# Replacements in a minibinder against a Trypanosoma cruzi calpain-like protein

The target was a putative calpain-like cysteine peptidase from Trypanosoma cruzi, possibly a single domain of it.

Target sequence: MGCGASSRPYVDYRNGKPNFKGDEIVRGFDEGNGLLFRIVNNKKRRWAYYNDTTEYEMHVKVTFSEDCNVRALGRTHLQKLESGEYLATIVVHPCETEMFIEGRVNGFQAKMDAVPTDRYKHRRRRRKGGCCS

Starting binder sequence: MLSRAEIYRKLSEVLGFRASPNSAWPYASVRDGRLRITISSRAARAAGYSPSSLRRAARRLEELVGRPVDLEADDSPQEFRIYDRDGRLLAES

Here is the predicted structure of the unmutated complex.
Amino acid sequence: MGCGASSRPYVDYRNGKPNFKGDEIVRGFDEGNGLLFRIVNNKKRRWAYYNDTTEYEMHVKVTFSEDCNVRALGRTHLQKLESGEYLATIVVHPCETEMFIEGRVNGFQAKMDAVPTDRYKHRRRRRKGGCCS
Amino acid sequence: MLSRAEIYRKLSEVLGFRASPNSAWPYASVRDGRLRITISSRAARAAGYSPSSLRRAARRLEELVGRPVDLEADDSPQEFRIYDRDGRLLAES
């Protein structure tokens, strides 16, 4: 009967909004707002990450199974491991959206670390005005 | 060697609930010649699996796929950690 009870995800973002539209949104942290969001457009087979914090840089590491066929987008680093799996990594800075990968995904495991940073504060000092677009 | 689609089909048969390669769980991968599968502890318990029946499911899956299987119940196939400025772990999910 289709996906879940609702087919349209809603997230009450605190510090802006992602600049990528998807049909599936997965929270990073299980509680509260979620901090980091994986935004998936299943029709385009594209993933993006949106950092909805002003105080953390997000270190994202996704290990894709060897049966995946993915390519890196944007600033993503992608490498094939000796196991045959693919490791994709990116750092997502405060209030930024980063394109991650495109392609066919068949199994993965994700690890995210939120690490304090002053980057957002320093950016505001140099550039008067908005920060999260 | 079985395709990932066949592995997920057999996983669905053995576990009794739908597996999807685009979901965070159940997650299936091949590492060091072993099939590693992580499922949600909550979903496993809701489906009536005990630790012993989960071990039996792993052995059945091993027979079907023809390679060693690690089947683990875990609260999340993704990990999220939050650190303070001293590098100490503040929280995780």

All structures and effects on binding were computed rather than measured, and are at best informed guesses.

## Step 1: S76->D/Q78->G/E79->S

With S76->D/Q78->G/E79->S, predicted affinity increased, and this variant became the parent sequence. All three replacements lay in one binder loop, and the pose shifted. D76 and G78 grazed target K111, while S79 kept the backbone hydrogen bond to target M112 but lost that to A110. Q78's hydrogen bonding to the target's R27 and G28 backbone also disappeared, so the contacts offered no clear explanation.

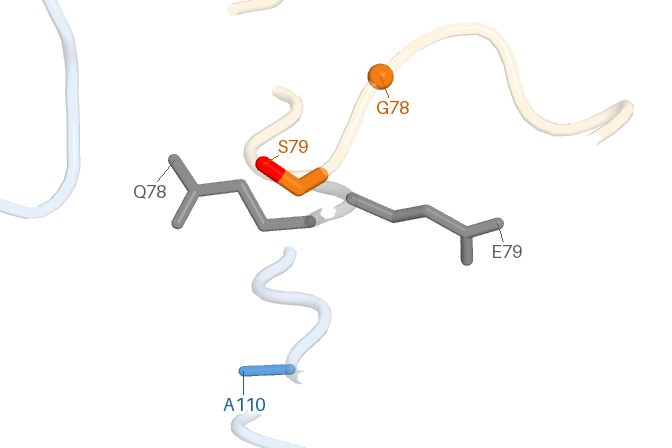
Q78->G/E79->S near target A110, with the old binder overlaid on the new pose, old side chains in gray, new ones in orange and target residues in blue. The close-ups each come from a single predicted structure, whose polar contacts are dashed; the text follows the consensus of the predictions, so the two can differ.

## Step 2: R4->K/R81->I/Y83->H

The predicted effect of R4->K/R81->I/Y83->H was negative, and the parent sequence stayed. In the first helix, K4 preserved arginine's salt bridges to target E66 and D67, though not its hydrogen bond to the N106 backbone. In the fourth strand, R81 and Y83 had paired with the backbone of target M112 and A114. The pose shifted and neither replacement held contact, suggesting that side chains can matter even where the bonds run through the backbone.

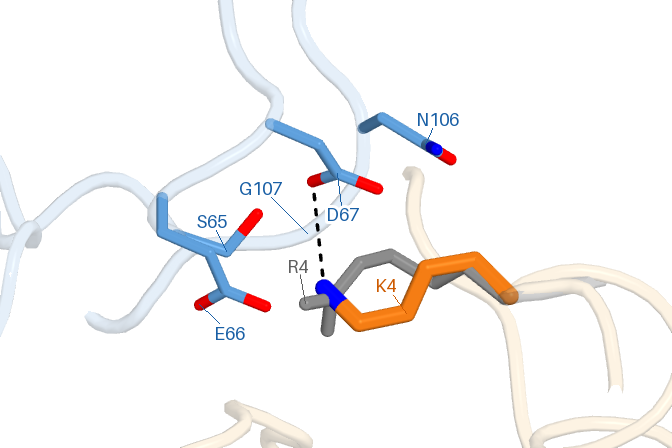
R4->K beside target S65, E66, D67, N106 and G107.

## Step 3: A24->S/V30->I

A24->S/V30->I brought a predicted gain and was carried forward. Loop residue S24 lay against target F108, as alanine had, and added a hydrogen bond to the target's A110 backbone, a plausible benefit of its hydroxyl. In the first strand, I30 retained valine's backbone bond to target E66. Binder R85 also recovered a salt bridge to target D118 that had been lost in step 1.

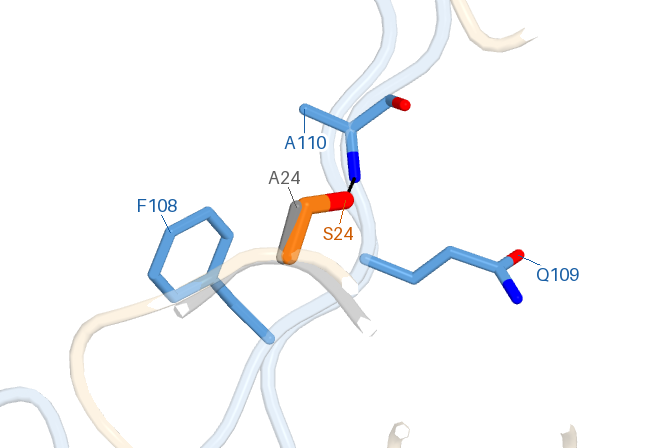
A24->S with target F108, Q109 and A110.

## Step 4: R4->M/S23->N

The R4->M/S23->N variant was expected to be a much weaker binder and was dropped. Binder R4 had formed a salt bridge with target E66 and hydrogen bonds with S65 and the N106 backbone. Methionine, long but uncharged, merely rested against target D67. Loop position 23 brushed target F108 both before and after, which made the loss of arginine the likelier cause.

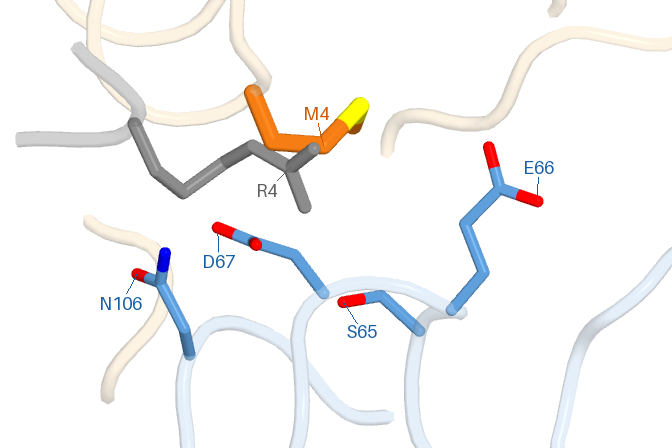
R4->M facing target S65, E66, D67 and N106.

## Step 5: Y27->G/D84->E

Predicted affinity decreased sharply with Y27->G/D84->E, leaving the parent sequence in place. From the first strand, Y27 had lain across target S65, E85, G107, F108 and Q109, hydrogen bonding to E85 and the S65 backbone. Glycine offered neither ring nor hydroxyl and lost all of this. Loop position 84 stayed at the fringe of target P116 and probably mattered less.

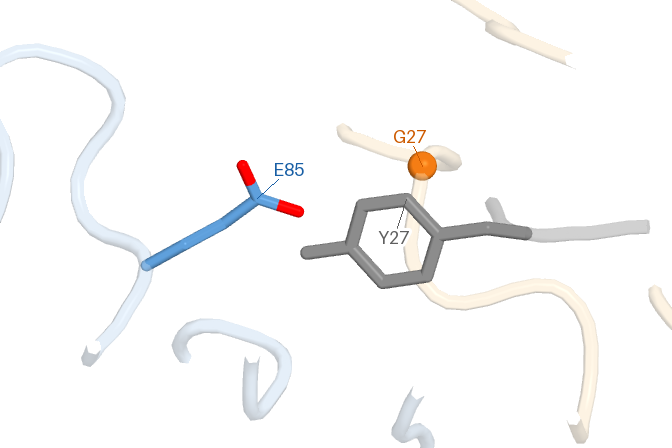
Y27->G near target E85, with the old binder overlaid on the new pose.

## Step 6: D74->Q/R85->W

D74->Q/R85->W produced a large predicted loss and was discarded. Each replacement removed a salt bridge: strand residue D74 had paired with target K111, and loop residue R85 with target D118. Q74 only skimmed target Q109, while W85 packed against target P116, T117 and K121. The added packing apparently could not make up for the charge pairs.

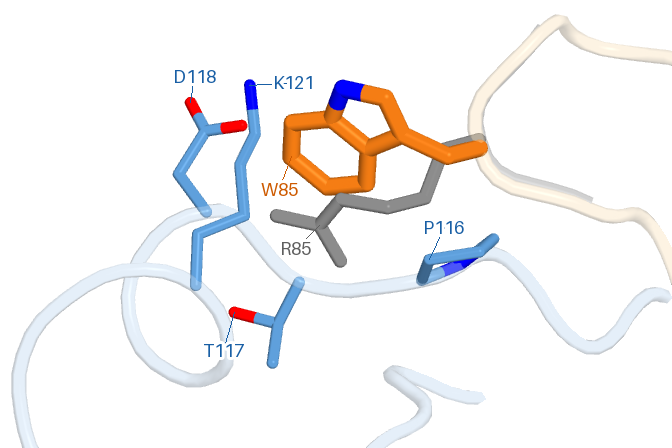
R85->W among target P116, T117, D118 and K121.

## Step 7: S23->N/S79->P/F80->Y

For S23->N/S79->P/F80->Y the predicted effect was negative, so the parent sequence was kept. N23 still brushed target F108, and P79 maintained the backbone bond to target M112. In the fourth strand, F80 had nestled among target G28, F29, L35, L36, M58 and M112. Tyrosine lost touch with L35, L36 and M58, perhaps because its hydroxyl suited this hydrophobic pocket poorly.

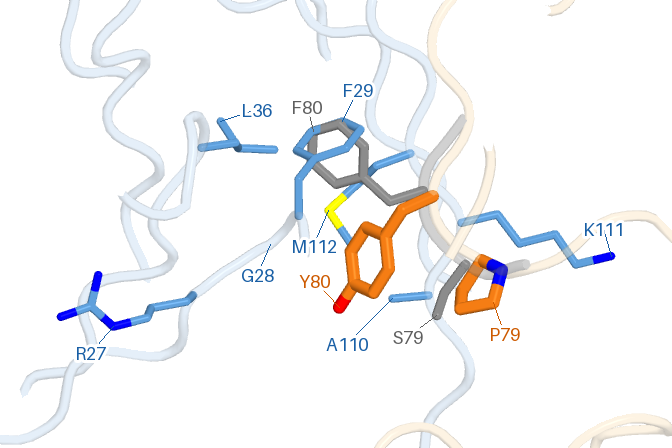
S79->P/F80->Y with target R27, G28, F29, L36, A110, K111 and M112.

## Step 8: Y8->H/W25->R/D74->L

Y8->H/W25->R/D74->L was expected to give a far weaker binder and was set aside. Leucine could not sustain D74's salt bridge to target K111. Helix residue Y8 had only grazed target G107, and loop residue W25 had made no lasting contact; neither replacement engaged the target. Binder R4, S24 and Y27 also lost hydrogen bonds, so the aromatic residues may have helped shape the binding surface.

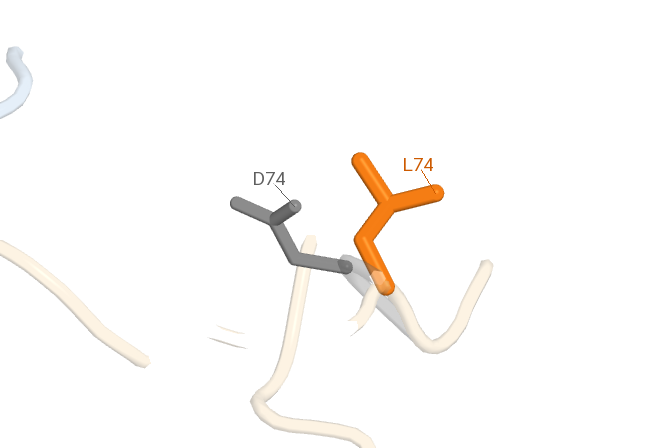
D74->L, with the old binder overlaid on the new pose and no target residue close enough to draw.

## Step 9: I30->A/F80->D

A large predicted loss followed I30->A/F80->D, which was not kept. The complex could not be modelled reliably, so the new contacts were unknown. I30 had bonded to target E66 through its backbone, and F80 had occupied the hydrophobic pocket. Burying a carboxylate among leucines and methionines would be costly, although the smaller side chain at position 30 may also have contributed.

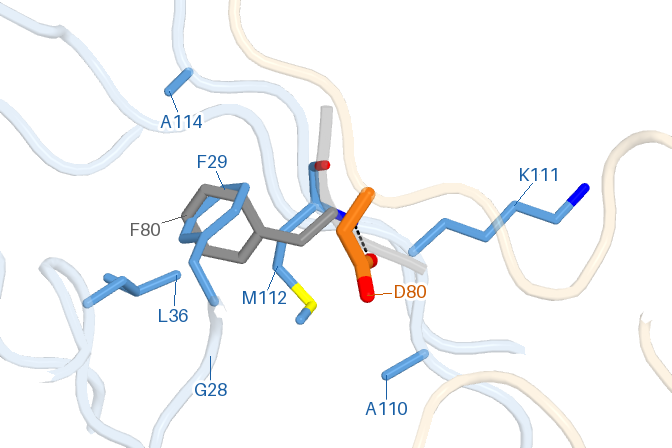
F80->D with target G28, F29, L36, A110, K111, M112 and A114.

## Step 10: D76->S/E92->R

D76->S/E92->R decreased predicted affinity, and the parent sequence stood. Returning loop position 76 to serine reduced a salt bridge with target K111 to a glancing contact. In the last strand, R92 lost glutamate's marginal contact with target F29. Binder R42 gained a salt bridge to target D30, but Y27 and I30 lost hydrogen bonds to target S65 and E66, leaving no single clear cause.

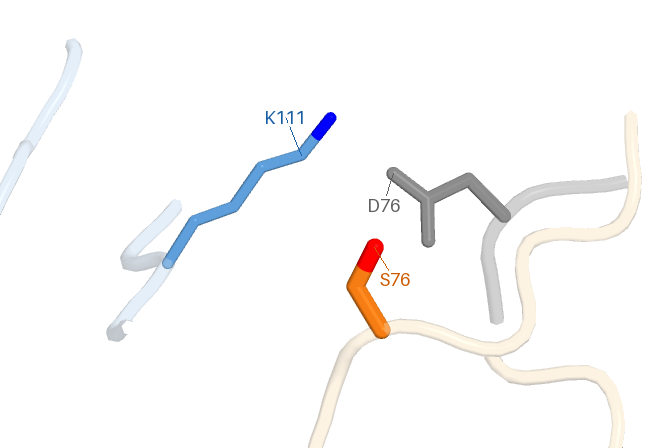
D76->S near target K111, with the old binder overlaid on the new pose.

## Step 11: R4->G/R31->L

The predicted effect of R4->G/R31->L was strongly negative, and the pair was rejected. Glycine gave up everything R4 had done at target S65, E66, D67 and N106, while strand residue L31 lost arginine's packing against target S83. Binder P21 and S24 lost contacts too. As in step 4, this suggested that the acidic target loop favored a positive partner.

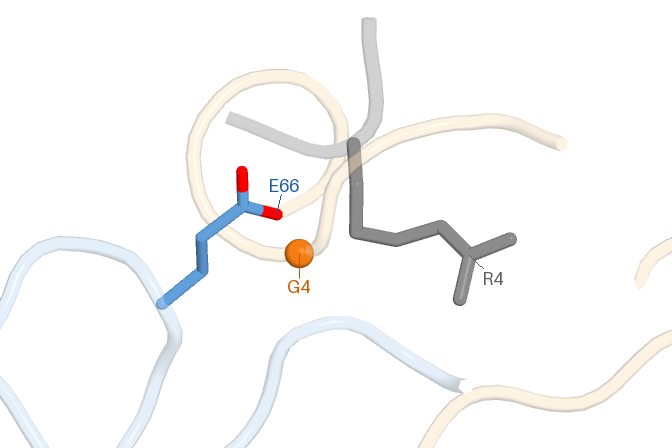
R4->G near target E66, with the old binder overlaid on the new pose.

## Step 12: P26->A/P77->V

The P26->A/P77->V variant was expected to be a stronger binder and became the parent sequence. Neither proline had made lasting contact. Now strand residue A26 grazed target F108, and loop residue V77 packed against target Q109. Binder G78 gained a backbone bond to target A110, and R42 a salt bridge to target D30, although S24 and Y27 lost hydrogen bonds to the target backbone. Removing proline's rigid ring may have let the loop settle along the target strand.

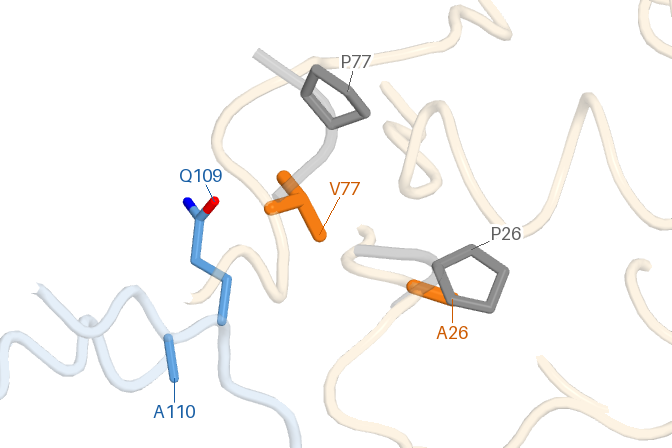
P26->A/P77->V with target Q109 and A110, the old binder overlaid on the new pose.

## Step 13: S12->G/T38->V

S12->G/T38->V led to a predicted loss and was not adopted. Neither original residue had steadily engaged the target, and of the replacements only V38, in the second strand, brushed target Q109. Elsewhere, binder R4 lost its salt bridge to target E66, and P21 its backbone bond to target G107. Glycine may have loosened the first helix, which carried R4.

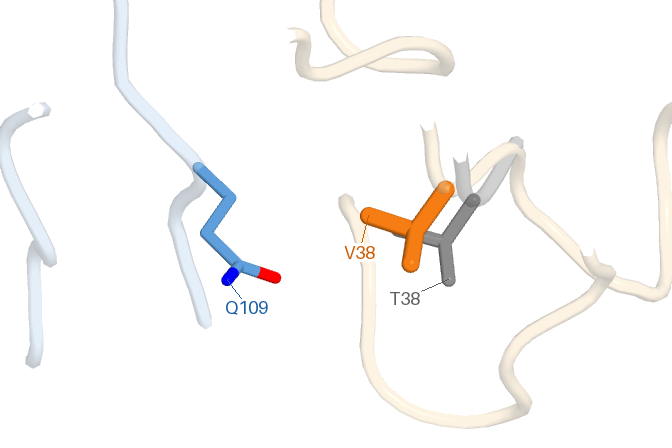
T38->V beside target Q109.

## Step 14: I39->L/D70->E

With I39->L/D70->E, predicted affinity was essentially unchanged, and the parent sequence was retained. These positions, in the binder's second and third strands, made no lasting target contact before or after. Both replacements preserved side-chain character, which presumably helped the fold tolerate them.

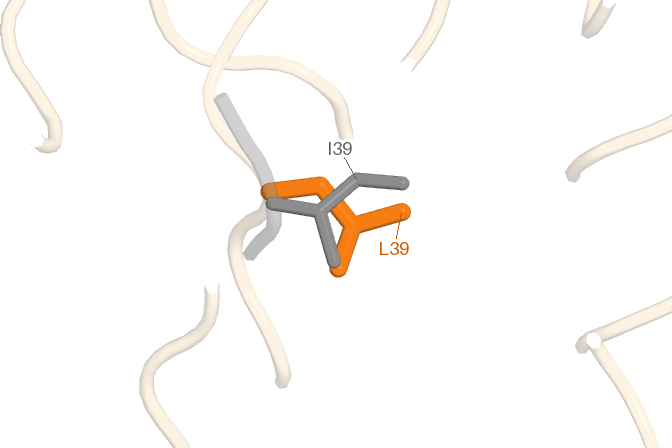
I39->L, with no target residue close enough to draw.

## Step 15: S24->K/F80->L/L90->E

S24->K/F80->L/L90->E caused a steep decrease in predicted affinity and was abandoned. K24 still lay against target F108 and added a hydrogen bond to the target's R27 backbone, while strand position 90 remained barely in reach of target Y56. L80 picked up target D113 but no longer reached L36 or M58 as phenylalanine had, suggesting an underfilled pocket. Binder R85 also lost its salt bridge to target D118.

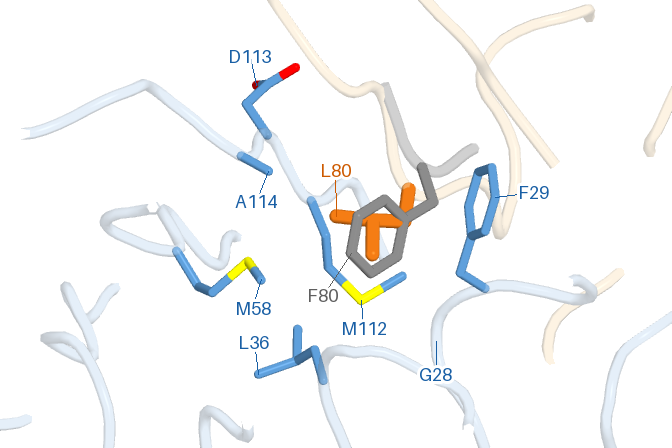
F80->L among target G28, F29, L36, M58, M112, D113 and A114.

## Step 16: Y27->S/S79->Q

The predicted effect of Y27->S/S79->Q was markedly negative, so neither was carried forward. S27 hydrogen bonded to the target's F108 backbone but gave up tyrosine's broad packing and its bond to target E85. Q79 kept the backbone bond to target M112 and added another to A110. Binder R4 lost its salt bridges, as it had lost the one to target E66 in step 5, hinting that the ring helped seat this part of the binder.

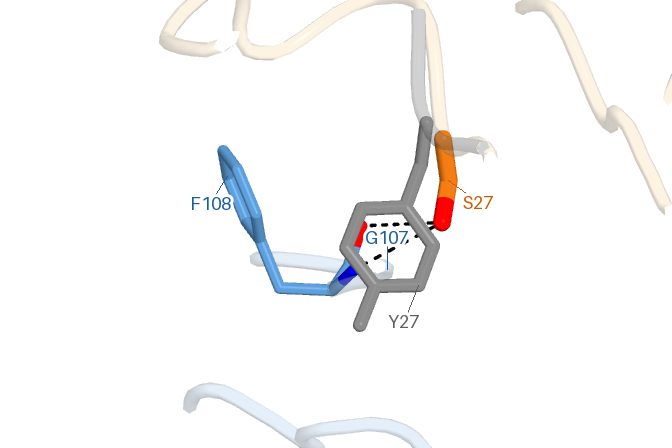
Y27->S near target G107 and F108, with the old binder overlaid on the new pose.

## Step 17: R81->E/S93->A

R81->E/S93->A was expected to make a much weaker binder and was discarded. R81 had sat near the like charge of target K111, so glutamate might have seemed a better match. However, the pose shifted, and E81 lost the backbone bonds to target M112 and A114. At the binder's C-terminus, A93 lost serine's packing on target F29 and D30 and its hydrogen bond to the D30 backbone. Either replacement could have been responsible.

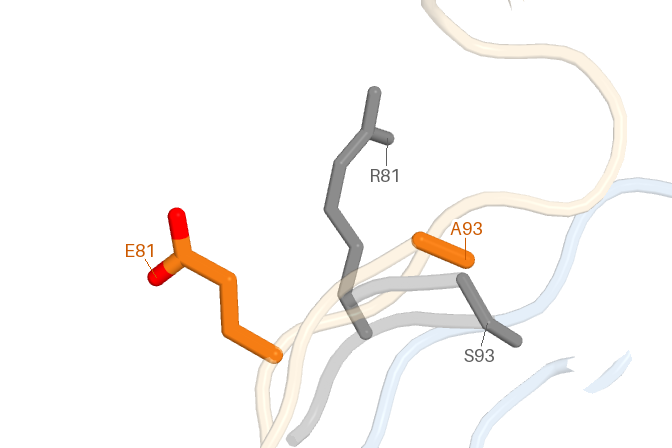
R81->E/S93->A, with the old binder overlaid on the new pose and no target residue close enough to draw.

## Step 18: D76->N/D84->Q

The predicted effect of D76->N/D84->Q was neutral, and the parent sequence remained. In this background, binder D76 had rested against target K111 without a salt bridge, and N76 grazed target A110 and K111. Q84, like aspartate, only skimmed target P116. Neither charge appeared essential here.

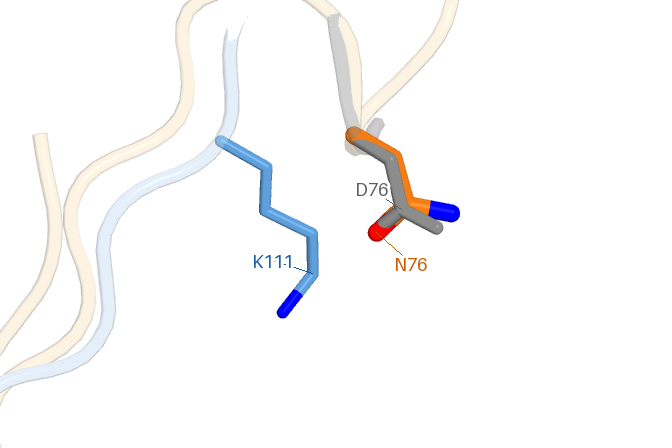
D76->N beside target K111.

## The final design and the target's preferences

The best design came from step 12 and combined A24->S/P26->A/V30->I/S76->D/P77->V/Q78->G/E79->S. Its interface was modelled with confidence, and it was expected to be a much stronger binder than the starting design.

Final binder sequence: MLSRAEIYRKLSEVLGFRASPNSSWAYASIRDGRLRITISSRAARAAGYSPSSLRRAARRLEELVGRPVDLEADDDVGSFRIYDRDGRLLAES

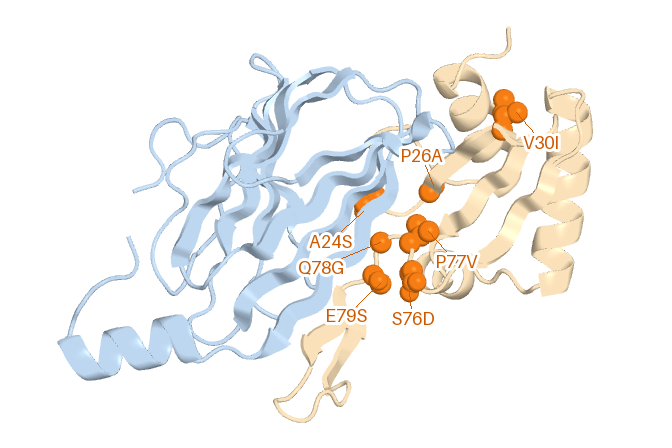
The final complex, with the target in pale blue, the binder in pale orange and side chains that differ from the start as orange spheres.

Because replacements always came in groups, the roles of single positions were inferences. The predictions favored a binder whose G78, S79, R81 and Y83 paired with the backbone of the target strand from A110 to A114, helped by a proline-free loop with valine at position 77. They favored phenylalanine at binder position 80 for the pocket around target L36, M58 and M112, with I82, A91 and S93 covering target F29 nearby.

Elsewhere, the predictions favored tyrosine at binder position 27, spanning target G107 to Q109 and reaching E85. They also favored arginines at binder positions 4 and 85, facing target E66/D67 and D118 respectively, and retention of binder D74 near target K111.

The changes to avoid, judged by predicted losses, were a smaller or more polar residue at binder position 80, loss of the ring at 27, uncharged residues at 4, 74 or 85, and replacements that unseated the strand around 81.